A phenylalanine on a loop, neighboured by a valine and close to a helical face bearing a tyrosine and histidines, marks this site on the Nif11 domain-containing protein from Gimesia. The binder is a helical minibinder of 70 residues. Every structure and outcome here reflects a computer model's view of the interface, and none is a laboratory result.

Target sequence: MTEKSPDDYREPLSSEAIAALSEEVAELVESCRGIFDQDELAGVDHYLNHNEPEMAFEGLLIDLINANRVPDSFDSDQWKRIAQTAGLPAGGVFDEDIWNKFCIWLEEKQ

Starting binder sequence: MREVFELAFEFLDVLDAFFENPDDEEIKEAIREFMKRIKKANERLLRKLAEKYSERSEWLKEEFEKVLSQ

Backbone model:
């Protein structure tokens, strides 16, 4: 019988899923280059280069919420789907409450 | 830029160096210092890093366990 984790137990993403997530996150980073300067995105790019797209995406999302800005072609359903793929509803590594903050932030933008 | 976000990505650079030269004592000491700094700033993040990287090196596993037990 497997142990239960109170914070969530998630299976690691396959190599194919990580590659797909990395491509999607890179596209979102490109959409944000008009909002953030190169120094603000260098860390996100660094995580992508180290095969850490989940951490890259969480960092990007935190920056977007803090700046309170959206890219010109912001598709909230796309961002939510990617956040779910990155495991953020179970809690982010930088901010355990990031999913709730994101959902609230999206409601404020409507 | 957030301190924890920057600490974590610097740690990944030191890990790259470690995997290229696992017997280098200067690199090992850098890893120990980053683990302590990350734990102090965000212990949950250090636990997540330990879950991912402990299986790659017995030395890393032991060092993660030492820092997380303090």
């Amino acid at each position: 019988m497997t142990e239960k984790s109170p914070d969530d137990y998630r299976e690691p993403l396959s190599s194919e899923a990580i590659a797909a997530l990395s491509e999607e996150v890179a596209e979102l980073v490109e959409s944000c280059r008009g909002i953030f300067d190169q120094d603000e995105l260098a860390g996100v790019d660094h995580y992508l280069n180290h095969n850490e797209p989940e951490m890259a995406f969480e960092g990007l999302l935190i920056d977007l919420i803090n700046a309170n800005r959206v890219p010109d072609s912001f598709d909230s359903d796309q961002w939510k789907r990617i956040a779910q793929t990155a495991g953020l509803p179970a809690g982010g590594v930088f901010d355990e409450d990031i999913w709730n903050k994101f959902c609230i932030w999206l409601e404020e933008k409507q | 830029m957030r301190e924890v976000f920057e600490l974590a990505f610097e740690f990944l650079d030191v890990l790259d160096a470690f995997f290229e030269n696992p017997d280098d004592e200067e690199i090992k000491e850098a890893i120990r210092e980053f683990m302590k700094r990350i734990k102090k700033a965000n212990e949950r993040l250090l636990r997540k890093l330990a879950e991912k990287y402990s299986e790659r090196s017995e030395w890393l596993k032991e060092e993660f366990e030492k820092v997380l037990s303090q």

At the start, the binder's first helix lays Phe5, Phe9 and Leu12 against the target's Tyr47 and its neighbours. Its third helix brings Arg44, Leu45 and Lys48 to the target loop carrying Phe94. Substitutions always refer to the binder, and each is made on, and compared with, the best design so far.

## Design 1: L12I + D13N

Does L12I + D13N strengthen the binder's hold on the target?

Result: No, predicted binding stays roughly where it was. Ile12 rests against the target's Tyr47 and His50, as leucine does, while Asn13 loses the aspartate's hydrogen bond to target His46. Their separate effects are unknown, and the starting design stays.

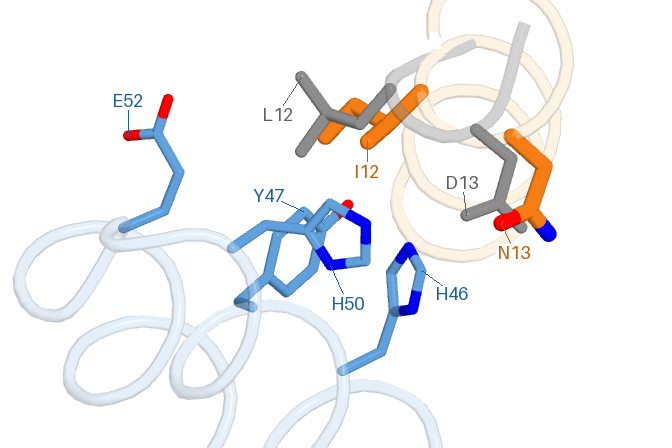
L12I + D13N near target His46, Tyr47, His50 and Glu52, with old side chains gray, new ones orange and target residues blue. In every panel, a dashed line is a polar contact in that particular model; the discussion ignores those that don't recur across predictions.

## Design 2: F5R

If the binder carried F5R, would its binding get stronger?

Result: Yes, it is predicted to get much stronger. In the first helix, Phe5 lies against the target's Gly43, Val44, Tyr47, Gly59 and Phe94. Arginine keeps the packing on Gly59 and Phe94 and the backbone hydrogen bond with Tyr47, adding a salt bridge to Asp63 and a hydrogen bond to the Gly59 backbone. Its long stem and charged tip probably suit a hydrophobic patch with an acidic edge. F5R is carried forward.

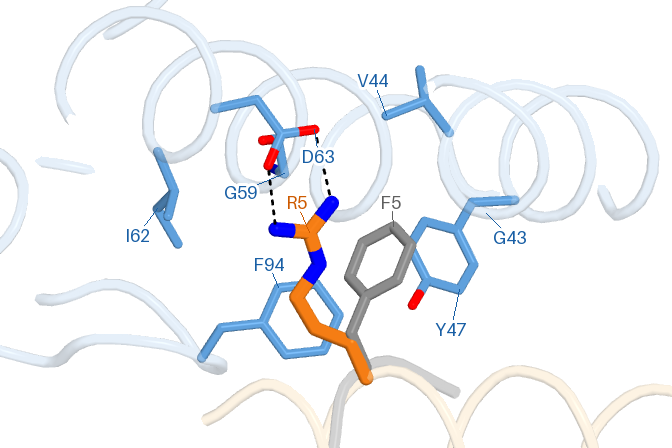
F5R with target Tyr47, Gly59, Asp63 and Phe94.

## Design 3: F9M

How would F9M change the binder's engagement with the target?

Result: It weakens predicted engagement. Methionine keeps the phenylalanine's contacts with target Gly43 and His46 and even reaches Tyr47, but binder Leu12 comes away from His46 and binder Lys48 loses its salt bridge to target Glu52. A rigid ring may seat the first helix better than a flexible chain does. Phe9 stays.

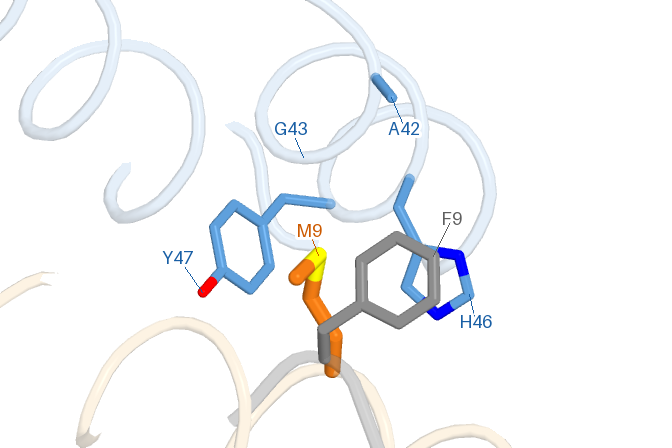
F9M with target Gly43, His46 and Tyr47.

## Design 4: V4A

Is V4A expected to favour or disfavour binding?

Result: It favours binding in the model. Val4, early in the first helix, packs against target Phe94, which alanine scarcely reaches. The contacts do not explain the gain, though alanine's greater preference for helices could contribute. V4A is kept.

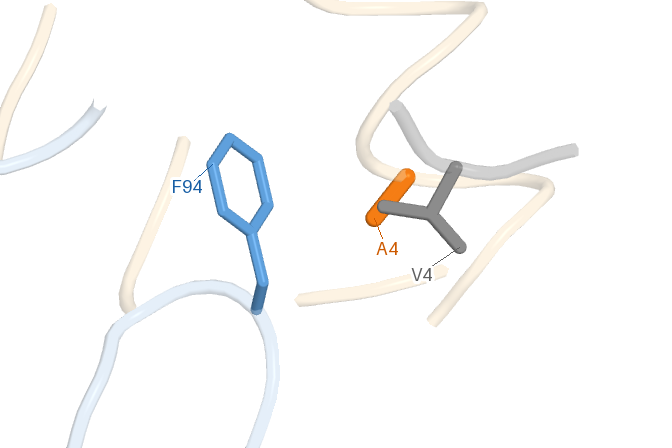
V4A beside target Phe94.

## Design 5: L45V

Does L45V tighten the binder's grip?

Result: No, predicted binding gets weaker. From the third helix, Leu45 spans the target's Met55, Val93 and Phe94. Valine retains the loop contacts but falls short of Met55, and binder Lys52 loses its salt bridge to target Glu52. Although binder Leu49 now meets Met55, the hydrophobic patch seems to need leucine's reach. Leu45 remains.

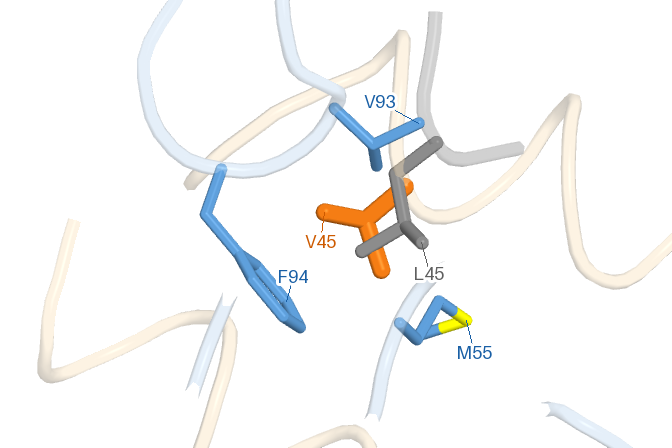
L45V with target Met55, Val93 and Phe94.

## Design 6: R44I

With R44I, would the binder attach more strongly?

Result: No, binding is predicted to weaken instead. Arg44, on the third helix, hydrogen-bonds to the backbone of target Ala90 and Gly91 and forms a salt bridge with Glu96. Isoleucine can do neither and only grazes Val93, which likely accounts for the loss. Arg44 is retained.

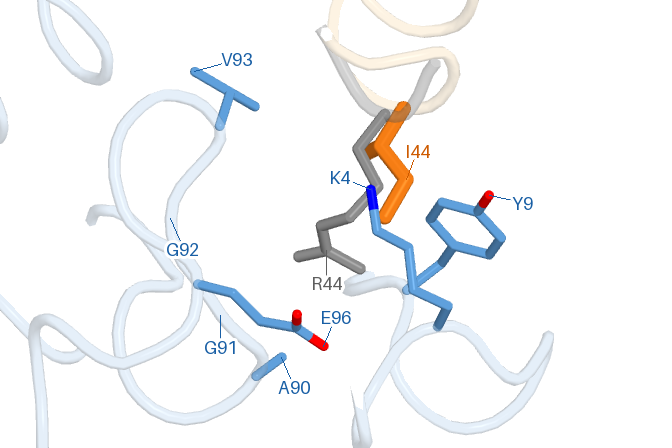
R44I with target Ala90, Gly91, Val93 and Glu96.

## Design 7: R5F + K52R

How would R5F + K52R alter engagement?

Result: It greatly weakens modelled engagement. Phe5 regains packing on target Gly43 and Tyr47 but gives up the salt bridge to Asp63. In the third helix, Arg52 keeps the lysine's salt bridge to target Glu52 and hydrogen bond to the Asn51 backbone, losing the one to the His50 backbone. Design 2 makes position 5 the likelier cause, though this pair cannot settle it. Neither substitution is adopted.

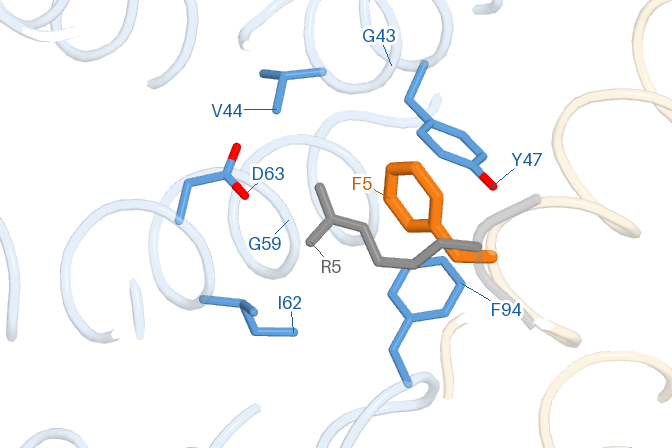
R5F with target Gly43, Tyr47, Gly59, Asp63 and Phe94.

## Design 8: A8N + R44K

Does the model see A8N + R44K as favouring or disfavouring binding?

Result: It strongly disfavours predicted binding. Asn8 hydrogen-bonds to target Tyr47, which alanine only brushes. Lys44 bonds to the backbone of target Gly92 but loses the arginine's links to Ala90, Gly91 and Glu96. Positive charge alone may be insufficient here, or asparagine may fit poorly near hydrophobic residues; the effects cannot be separated. Both are dropped.

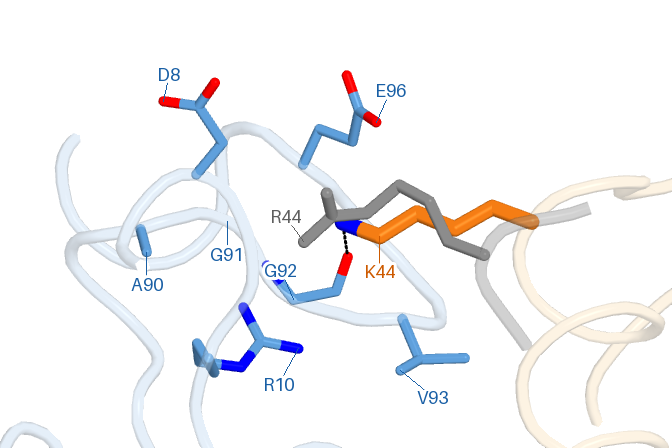
R44K with target Ala90, Gly91, Gly92 and Glu96.

## Design 9: R5E

Does R5E strengthen the binder's hold?

Result: No, predicted binding gets far weaker. Glutamate keeps the backbone hydrogen bond with target Tyr47 and the contact with Phe94, but loses Gly59 and the Asp63 salt bridge. A negative charge is probably unwelcome near that aspartate. Arg5 stays.

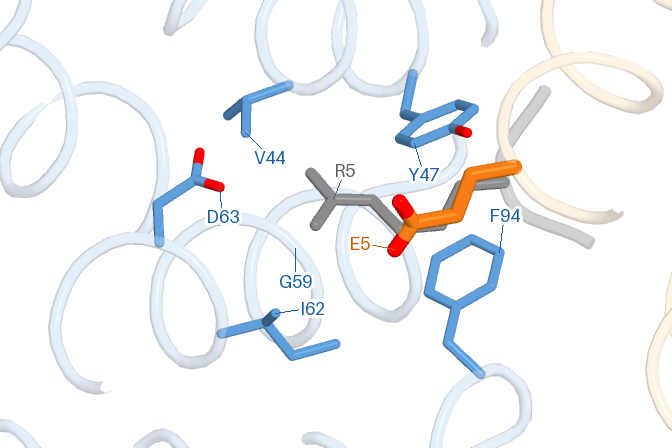
R5E with target Tyr47, Gly59, Asp63 and Phe94.

## Design 10: K48H

If the binder carried K48H, would it bind more strongly?

Result: Yes, binding is expected to get stronger. Lys48, in the third helix, forms salt bridges with the target's Glu52 and Glu54. Histidine trades these for a hydrogen bond to Glu52 while still packing on Met55 and Val93, and binder Asn42 gains a hydrogen bond to the target's Phe94 backbone. A compact polar ring may suit this boundary between acidic and hydrophobic surface. K48H is carried forward.

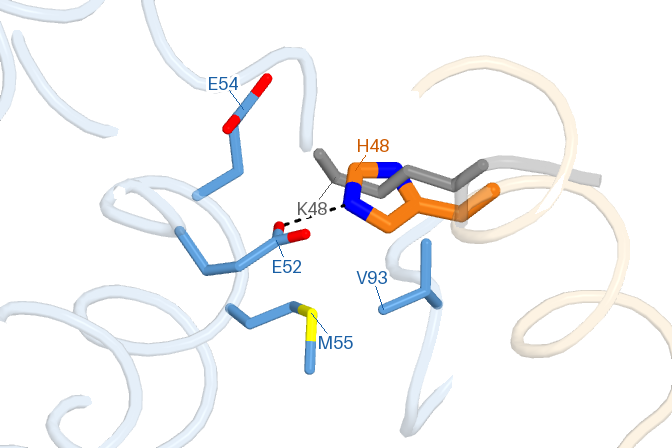
K48H with target Glu52, Glu54, Met55 and Val93.

## Design 11: A8G

What would A8G do to the binder's engagement?

Result: It sharply weakens predicted engagement. Ala8 lies just within reach of target Tyr47, Met55 and Phe94, while glycine only skims Tyr47. Binder Asn42 also loses its bond to the Phe94 backbone. These small changes hardly explain so large a drop; glycine's flexibility may destabilise the first helix. Ala8 remains.

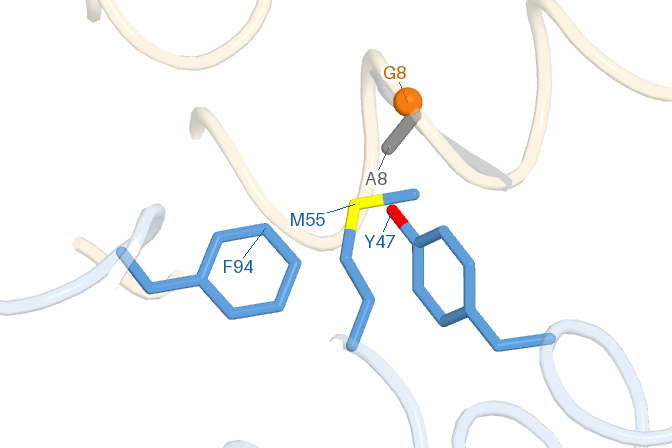
A8G with target Tyr47, Met55 and Phe94.

## Design 12: R5Y

Should R5Y favour or disfavour binding?

Result: It heavily disfavours binding in the model. Tyrosine packs against target Gly43, Tyr47 and Phe94 and hydrogen-bonds to the Val44 backbone, but loses Gly59 and the Asp63 salt bridge. Binder Leu12 and Asp13 also lose their contacts with target His46. Like phenylalanine and glutamate, tyrosine offers Asp63 no positive charge, the likely common shortcoming. Arg5 is retained.

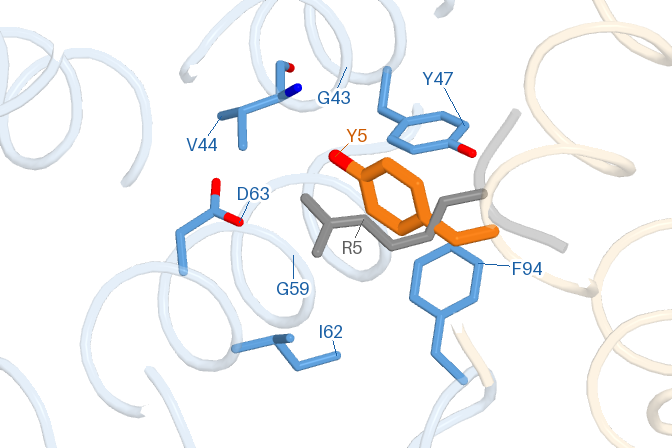
R5Y with target Gly43, Val44, Tyr47, Asp63 and Phe94.

## Design 13: L45Y

Does L45Y improve the binder's hold?

Result: No, computed binding gets much weaker. Tyrosine keeps the leucine's contacts with target Met55 and Val93 but loses Phe94, and binder Arg44 loses its salt bridge to target Glu96. The larger ring may disturb how the third helix meets the loop. Neither valine nor tyrosine spans the whole patch, and Leu45 stays.

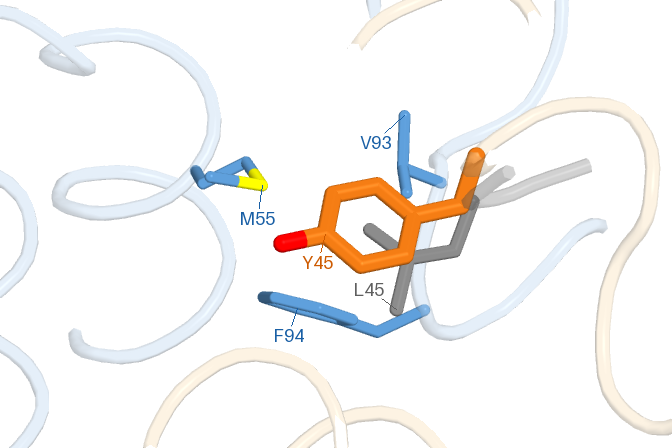
L45Y with target Met55, Val93 and Phe94.

## Design 14: L49F + K52R

With L49F + K52R, would binding get stronger?

Result: Yes, it is predicted to get stronger. In the third helix, Phe49 packs against target Met55, which leucine hardly reaches. Arg52 keeps the links to target Asn51 and Glu52, adding a salt bridge to Glu54 and packing against Ile18. Binder Ala8 also settles onto target Phe94. Better filling and broader charge pairing could each help, so neither substitution gets sole credit. Both are carried forward.

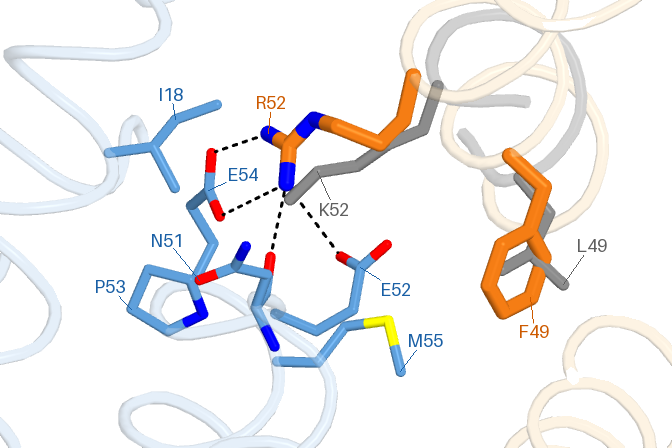
L49F + K52R with target Ile18, Asn51, Glu52, Glu54 and Met55.

## Design 15: A8G

How would A8G change engagement with Phe49 and Arg52 in place?

Result: It weakens modelled engagement, though less severely than in design 11. Glycine removes the methyl group now resting on target Phe94, and binder Arg44 loses its hydrogen bond to the target's Ala90 backbone. Lost packing and a looser helix are both plausible causes. Ala8 is kept.

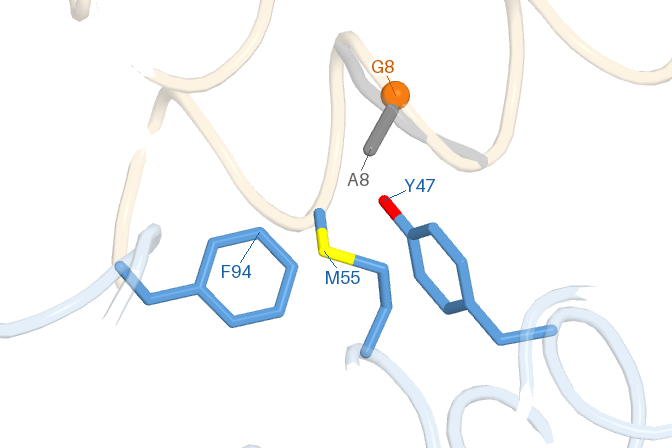
A8G beside target Tyr47, Met55 and Phe94.

## Design 16: L12R

Is L12R predicted to favour or disfavour binding?

Result: It strongly disfavours predicted binding. From the first helix, Leu12 nestles among the target's His46, Tyr47, His50 and Glu52. Arginine keeps only His50 and forms no salt bridge with Glu52, while binder Asp13 loses its hydrogen bond to target His46. Given the tolerance for isoleucine in design 1, this spot seems to prefer a compact hydrophobic side chain. Leu12 remains.

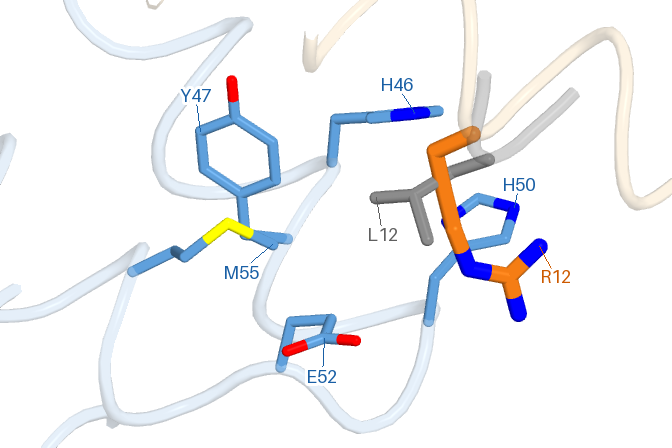
L12R with target His46, Tyr47, His50 and Glu52.

## Design 17: F49W + Y53N

Does F49W + Y53N strengthen the binder's grip?

Result: No, predicted binding gets far weaker. Trp49 keeps the packing on target Met55 and adds a hydrogen bond to Glu52, while Asn53 loses the tyrosine's faint contact with target His50 and Glu52. Binder Leu45 comes off target Phe94. Tryptophan's bulk may displace the third helix, but the loss of Tyr53 could also matter. Neither is adopted.

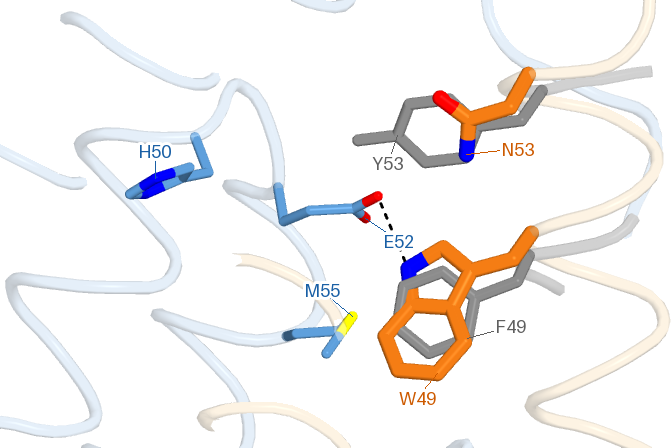
F49W + Y53N with target His50, Glu52 and Met55.

## What this target wants

The best overall is design 14, carrying V4A + F5R + K48H + L49F + K52R. Its interface is modelled with confidence, and it is predicted to bind far better than the starting design.

Final binder sequence: MREARELAFEFLDVLDAFFENPDDEEIKEAIREFMKRIKKANERLLRHFAERYSERSEWLKEEFEKVLSQ

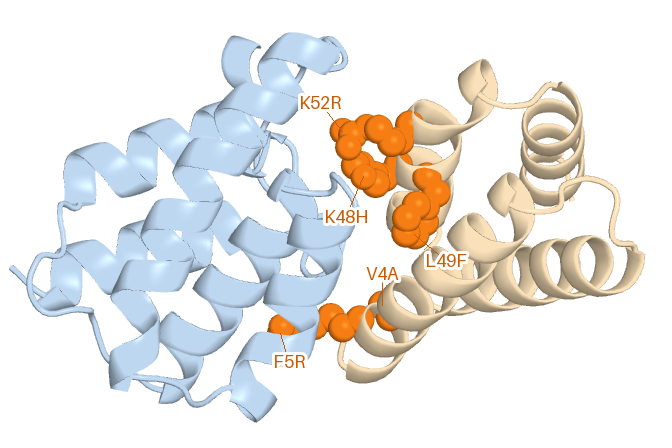
The whole final complex, with the target pale blue, the binder pale orange and side chains that differ from the start as orange spheres.

On the binder's first helix, the predictions favour arginine at position 5, lying across target Phe94 and pairing with Asp63. They favour alanine at 4 and 8, phenylalanine at 9 against target Gly43 and His46, and a compact hydrophobic residue at 12 beside target Tyr47 and His50.

On the third helix, they favour arginine at 44 for the target's loop backbone and Glu96, leucine at 45 to span Met55, Val93 and Phe94, and histidine at 48 beside Glu52. Phenylalanine at 49 and arginine at 52 are favoured as a pair, covering target Met55 and engaging Glu52 and Glu54.

The predictions argue against aromatic or acidic residues at binder position 5, glycine at 8, methionine at 9, arginine at 12, isoleucine at 44, and valine or tyrosine at 45, as well as the pairs A8N + R44K and F49W + Y53N. Overall, they favour closely fitted hydrophobic side chains in the middle of the site and arginines reaching its acidic edges.